A glutamate on a helix of the bacterial peptidoglycan-associated protein marks this binding site, offering a negative charge between a partly nonpolar helical face and a neighbouring set of strands. The design facing it is a helical minibinder of 63 residues. All structures and binding effects described here come from computation, with nothing measured.

Target sequence: MKQEEGMKPAQPGAPVETAATSTEAGGSFVVNLDRIYFDFDKFDITAPSRETLAKDAGIIKANPGVKVVIEGHCDERGTSEYNLALGERRASAAKKYLVSLGVDESRLYTISYGEEKPADAGHNEAAWAKNRRVQYSQE

Starting binder: DLEEVIEQVEEFIDTLFEFAEALEENEDNREEVRILDRVIRDALKLKTALYRALFRLERRAAQ

Here is the predicted structure of the unmutated complex.
């Protein structure tokens, strides 16, 4: 929860404005896409994540002109160099899957934060599971 | 244009990943792989910076 909790997101930390912040008028368009999660040291798209990405693909295609920045993230285990690369691989896997669903590749950018921006700073499996993710930039 | 620059950086990064992967097959290349991992790190950070610049320009153009 980043704001007041009038809405319940589908995942912890999901954007709360899915319906309220998307506009077709251009300008400050914000597309509310759901995070996907990864197993330790993996970048393959799991079955639940494929389902989430299918919904995301529909939203992206319904909002022409929107560009999406796919952020790859990791838990803290490993070197920062290793995790920067792993984060990029996660973001790229998500991008490739979205393209396979018909999203125009030119609308999708990947970046990696590796372990640098944890969703949960704890040092336990519950925190690490939340950190092994792809999320989308709100800028 | 900046989008082309970012695409070129992405291709460069992909090439670096492939090269590092090939070098890792031989443990004699361990130090070279460490150097390359740092180069890849810096290239990934460069891509992030370039994207931030692009995003700011795109937001201004859309106003």
């Amino acid at each position: 929860m980043k704001q007041e909790e009038g809405m319940k997101p589908a995942q912890p930390g999901a954007p709360v404005e899915t319906a309220a912040t998307s506009t077709e008028a251009g300008g400050s368009f914000v597309v509310n896409l759901d995070r996907i999660y990864f197993d330790f040291d993996k970048f393959d798209i799991t079955a639940p994540s494929r389902e989430t990405l299918a919904k995301d693909a529909g939203i992206i295609k319904a909002n022409p002109g929107v560009k999406v920045v796919i952020e790859g993230h990791c838990d803290e285990r490993g070197t920062s160099e290793y995790n920067l690369a792993l984060g990029e691989r996660r973001a790229s896997a998500a991008k490739k899957y979205l393209v396979s669903l018909g999203v125009d590749e030119s609308r999708l950018y990947t970046i990696s934060y590796g372990e640098e921006k944890p969703a949960d700073a704890g040092h336990n499996e519950a925190a690490w599971a939340k950190n092994r993710r792809v999320q989308y930039s709100q800028e | 244009d900046l989008e082309e620059v970012i695409e070129q950086v992405e291709e460069f990064i992909d090439t670096l990943f492939e090269f590092a992967e090939a070098l890792e097959e031989n443990e004699d290349n361990r130090e070279e792989v460490r150097i390359l991992d740092r180069v890849i790190r810096d290239a990934l950070k460069l891509k992030t910076a370039l994207y931030r610049a692009l995003f700011r320009l795109e937001r201004r153009a859309a106003q």

That glutamate is the target's E88, initially salt-bridged to binder K47. The binder's second helix supplies most contacts, running from target E81 and L84 to the strand residues V69, Y109 and I111. Each step applies one or more swaps to the template, the best design so far.

The first step combines E10→R, D37→N, L44→R and R59→K, and predicted binding is greatly reduced. In the template, E10 and D37 only graze the target, L44 rests against target L84 and E88, and R59 hydrogen-bonds to the backbone of target E139. The variant cannot be placed reliably, so its contacts are unknown and no single swap can be blamed.

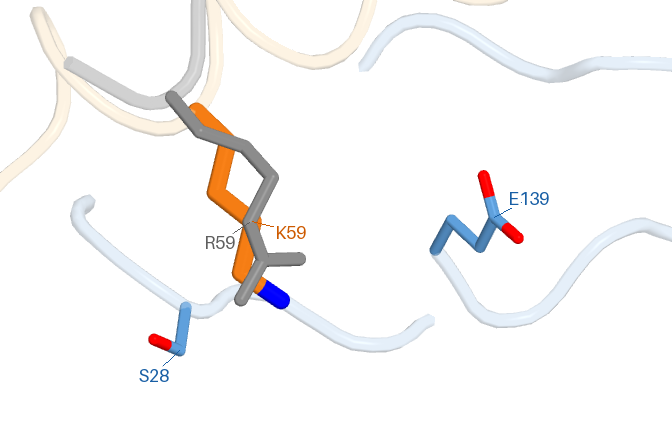
R59→K near target S28 and E139, with the variant overlaid on the earlier pose; in close-ups the old side chain is gray, the new one orange and target residues blue. Throughout, dashed lines are the polar contacts of just the one model drawn; the text goes by what most predictions agree on, which may be fewer bonds.

F17→Y with K47→L is predicted to be very harmful, and no dependable binding position emerges. F17, on the first helix, lies against target A85 and E88. K47 pairs with E88 and hydrogen-bonds to target T110, including its backbone. Leucine can make none of those polar bonds, a plausible cause, though the tyrosine's added hydroxyl may also contribute.

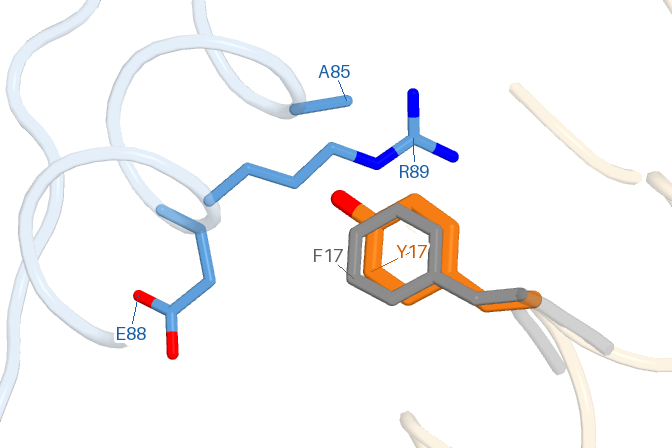
F17→Y overlaid on the earlier pose, with target A85, E88 and R89.

R34→Q leaves predicted binding essentially unchanged. Neither side chain at this second-helix position keeps contact with the target, which probably explains why the charge is dispensable. The template retains R34.

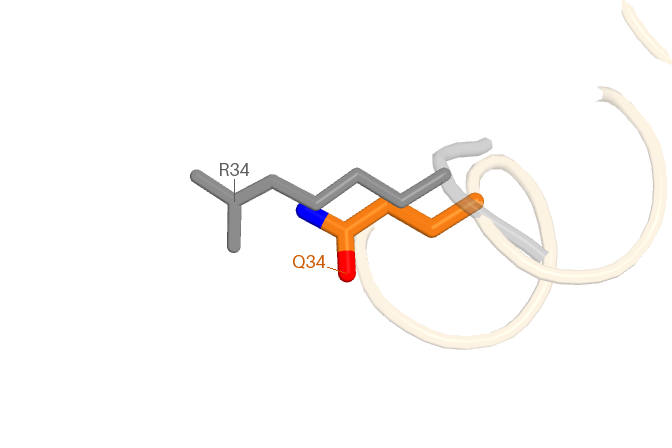
R34→Q, with no target residue near enough to draw.

With L54→R, predicted affinity is lower. The leucine only brushes target Y109, whereas the arginine lies against it and forms a hydrogen bond. These added contacts do not explain the loss, and the swap is dropped.

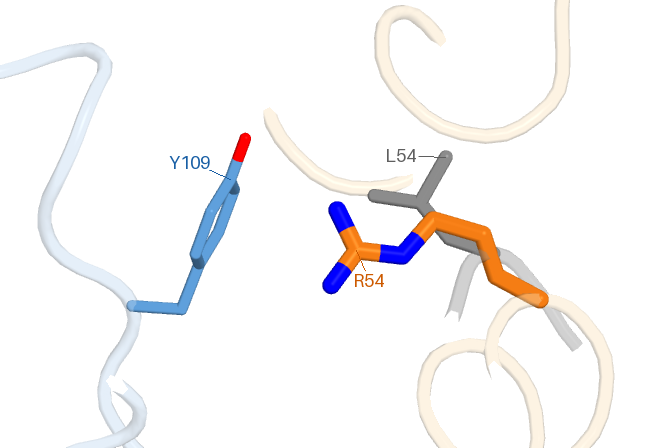
L54→R beside target Y109.

L44→K on its own is expected to give a much weaker binder. Leucine sits against target L84 and E88, and although lysine might seem a natural partner for the glutamate, the variant has no trustworthy placement. The position probably needs a nonpolar group to cover L84 and the carbon stretch of E88, where shielding a charge from water would be costly. That would also fit the earlier variant carrying arginine here.

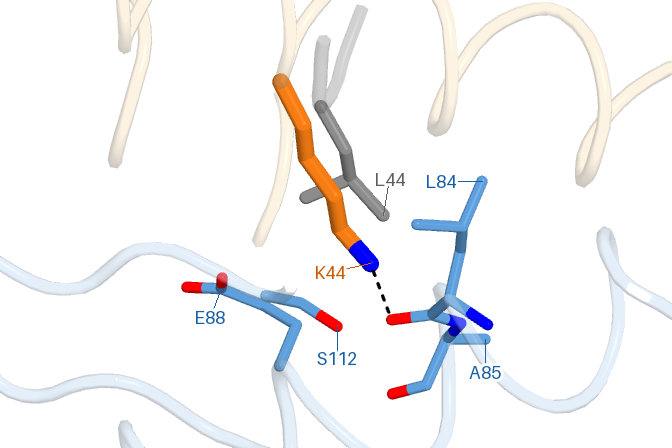
L44→K among target L84, A85, E88 and S112.

Together, L44→H, K45→H, K47→E and R52→L are expected to reduce affinity sharply. Besides altering L44, they replace K45, which salt-bridges to target E116, and R52, which hydrogen-bonds to target Y113. They also put a negative charge where K47 meets E88. Repulsion there is a reasonable suspect, but the complex is too uncertain to separate the effects.

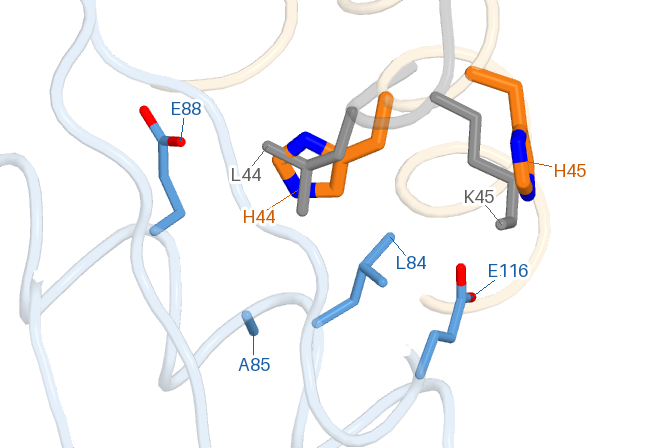
L44→H and K45→H overlaid on the earlier pose, with target L84, A85, E88 and E116.

E58→Q is predicted to be harmless, with no real benefit either. This position, late in the second helix, holds no lasting target contact as an acid or an amide, so the template stays as it is.

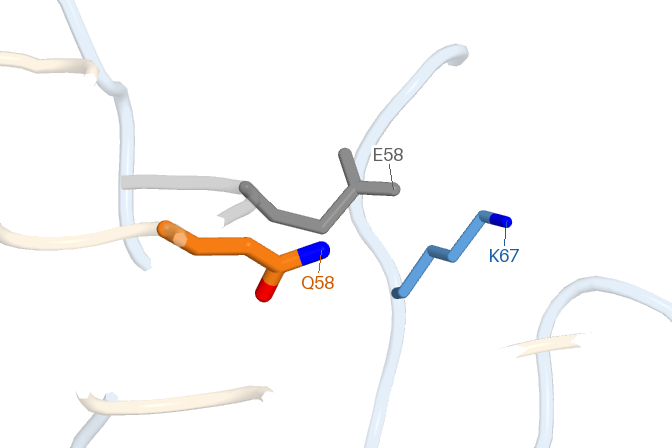
E58→Q and target K67.

A step combining E24→T, D37→L, R38→K and K45→Y improves predicted binding. Position 24 stays clear of the target. L37 and K38 both settle against target E81, which their predecessors only skimmed. Y45 preserves the contact with target L84 and trades the salt bridge to E116 for a hydrogen bond and close packing.

Elsewhere, binder F55 gains contact with target V69 and Y109, and R59 forms a salt bridge with E139, while binder E3 loses its bridge to K67. Removing an acid beside E81 and laying a ring against L84 could both help, but neither is tested alone. All four swaps enter the template.

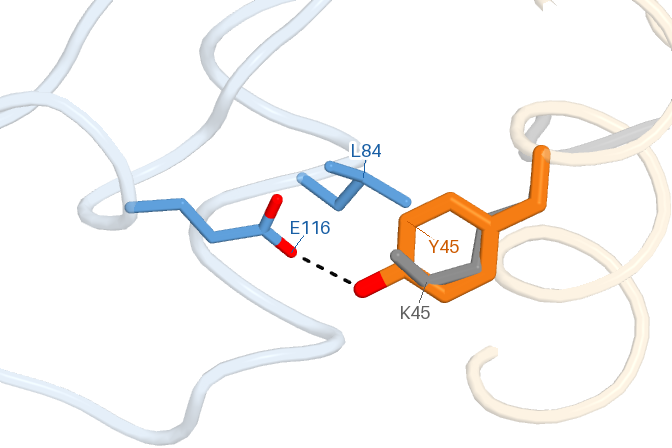
K45→Y with target L84 and E116.

Predicted affinity is far lower after F17→L, K38→R, L44→F and T48→N. In the template, F17 covers target A85, E88 and R89, K38 meets E81, L44 meets L84 and E88, and T48 lightly touches I111. The variant has no credible docked arrangement. Phenylalanine keeps position 44 nonpolar, so shape may matter there too, although the other swaps could equally be responsible.

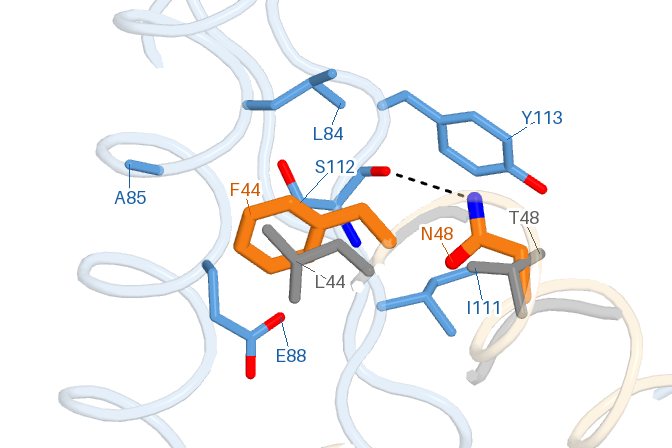
L44→F and T48→N with target L84, A85, E88, I111, S112 and Y113.

A62→N is predicted to be harmful. The alanine, near the binder's C-terminus, makes glancing contact with target A25, which the asparagine does not maintain. So small a contact hardly explains the result; asparagine's poorer fit to a helix may play a part.

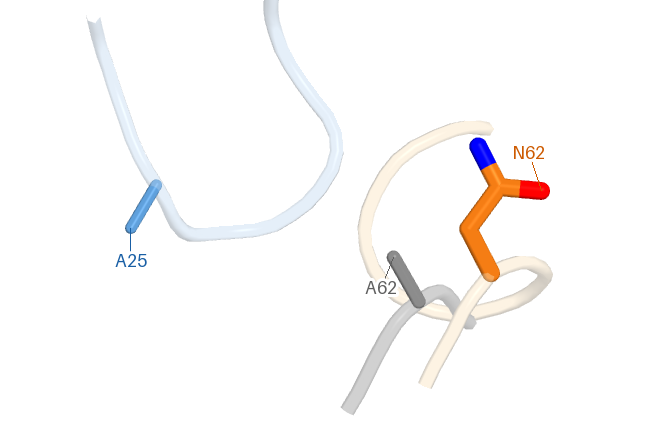
A62→N near target A25.

The combination of E21→K, K47→R, Y51→F and L54→K is expected to be a far weaker binder, and its position on the target is unresolved. Template E21 forms a salt bridge with target R89, so lysine would bring like charges together. Y51, lying on target Y109 and I111, loses its hydroxyl, and position 54 again takes a positive charge. K47→R retains the charge facing E88. The individual effects cannot be read from this step.

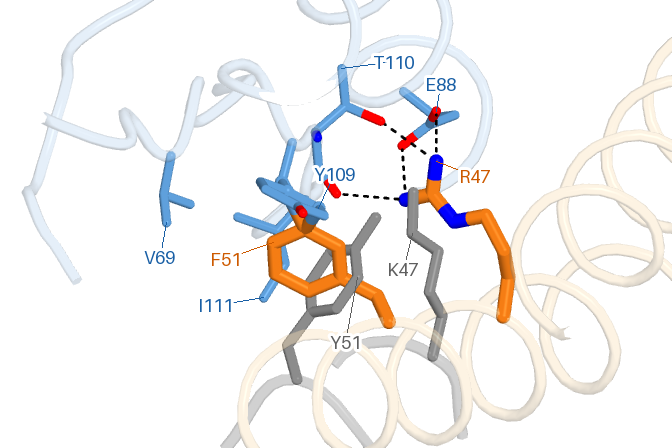
K47→R and Y51→F with target V69, E88, Y109, T110 and I111.

Taken alone, K47→R is expected to enhance affinity. Arginine keeps the salt bridge with target E88 and the hydrogen bonding to T110 and its backbone. The binder repositions, and its L37 now also reaches target Y82. The broad guanidinium group may span E88 and T110 more comfortably than lysine's amine does. R47 joins the template, and the preceding loss now seems to involve the accompanying swaps.

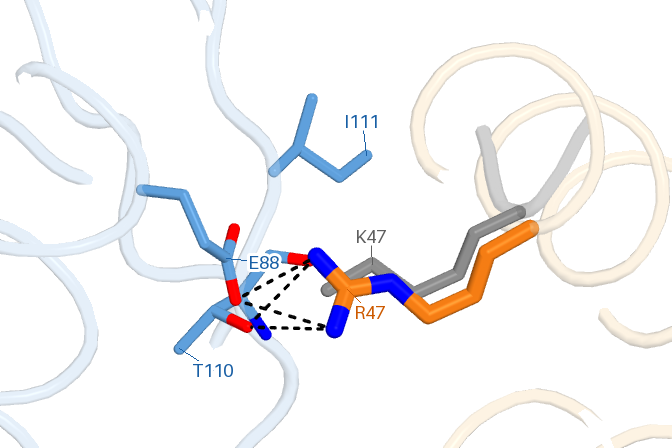
K47→R with target E88, T110 and I111.

With R47→L and Y51→T, predicted binding is reduced. L47 makes only faint contact with target E88, T110 and I111, and the polar bonds are gone. T51 still meets Y109 and I111 and also touches V69.

As the binder moves, its E3 regains the bridge to target K67, its I6 meets Y109 and its R41 pairs with E81, but L37 leaves E81 and Y82. The lost bonds at position 47 probably outweigh these gains, though the missing ring at 51 may matter too. Neither swap is kept.

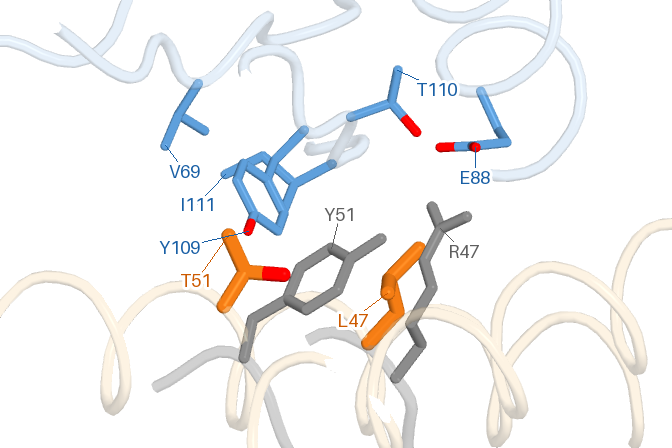
R47→L and Y51→T with target V69, E88, Y109, T110 and I111.

The pair E11→S and F55→W is predicted to be helpful. Position 11, on the first helix, has no sustained target contact before or after. W55 retains the phenylalanine's contacts with target V69, Y109 and E139 and extends to I111, while the binder adjusts and its L44 loses touch with L84. Fuller coverage of the nonpolar strand surface is the likelier explanation, but the swaps are not separated. Both go into the template.

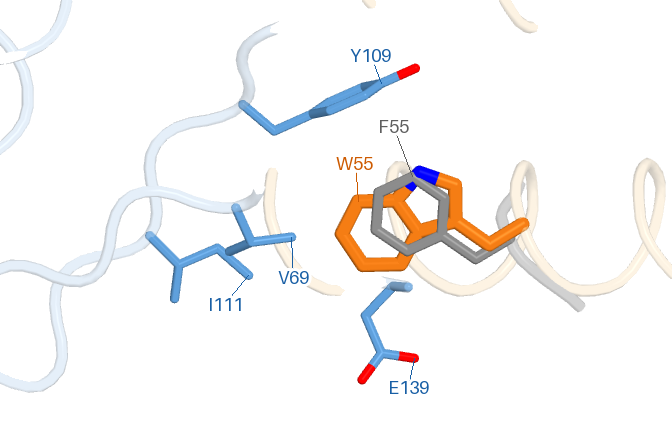
F55→W with target V69, Y109, I111 and E139.

After R52→E, predicted binding is about unchanged. The hydrogen bond to target Y113 disappears, and the glutamate finds no stable partner on the target. That bond apparently adds little, perhaps because water can replace it. The template keeps R52.

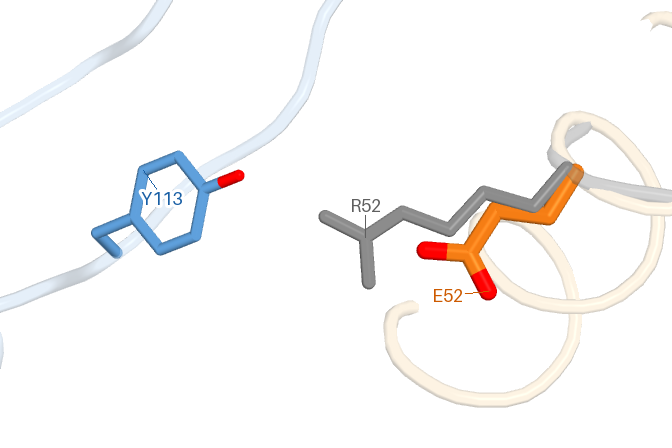
R52→E near target Y113.

F17→V, I40→Q, L54→R and R59→Y together are predicted to be severely harmful, leaving no convincing model of the complex. Valine removes the ring covering target A85, E88 and R89. I40, L54 and R59 have only marginal contact with target A85, Y109 and E139, respectively. Losing the ring may matter, but L54→R was already unfavorable alone on an earlier template, and the blame cannot be apportioned.

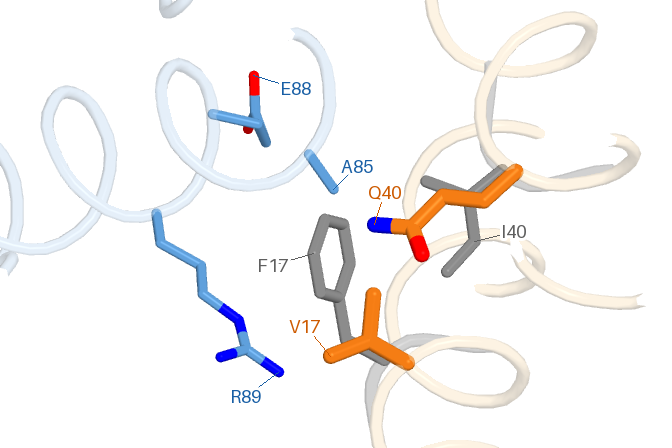
F17→V and I40→Q with target A85, E88 and R89.

The best design overall carries E11→S, E24→T, D37→L, R38→K, K45→Y, K47→R and F55→W. Its interface is modelled with confidence, and its predicted affinity is much higher than that of the starting binder.

Final binder: DLEEVIEQVESFIDTLFEFAEALTENEDNREEVRILLKVIRDALYLRTALYRALWRLERRAAQ

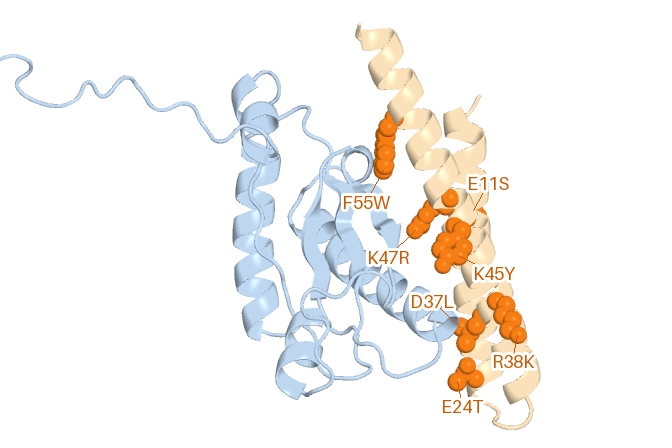
The final complex, with the target pale blue, the binder pale orange and side chains that differ from the start as orange spheres.

For this target, the predictions favor a positive hydrogen-bond donor at binder position 47, arginine over lysine, linking target E88 and T110. Nearby, they favor leucine at 44 and phenylalanine at 17, although changes at 17 appear only in combinations. Aromatic side chains at 51 and 55 suit the strand surface of V69, Y109 and I111. Toward the other end of the site, the preferred set has L37, K38 and R41 against target E81, with Y45 across L84 and E116.

The predictions argue against lysine at 44, arginine at 54 and asparagine at 62, and less directly against other replacements at 44 or loss of the positive charge at 47. Positions 34, 52 and 58 tolerate the swaps tried, making them the likeliest places to adjust surface charge.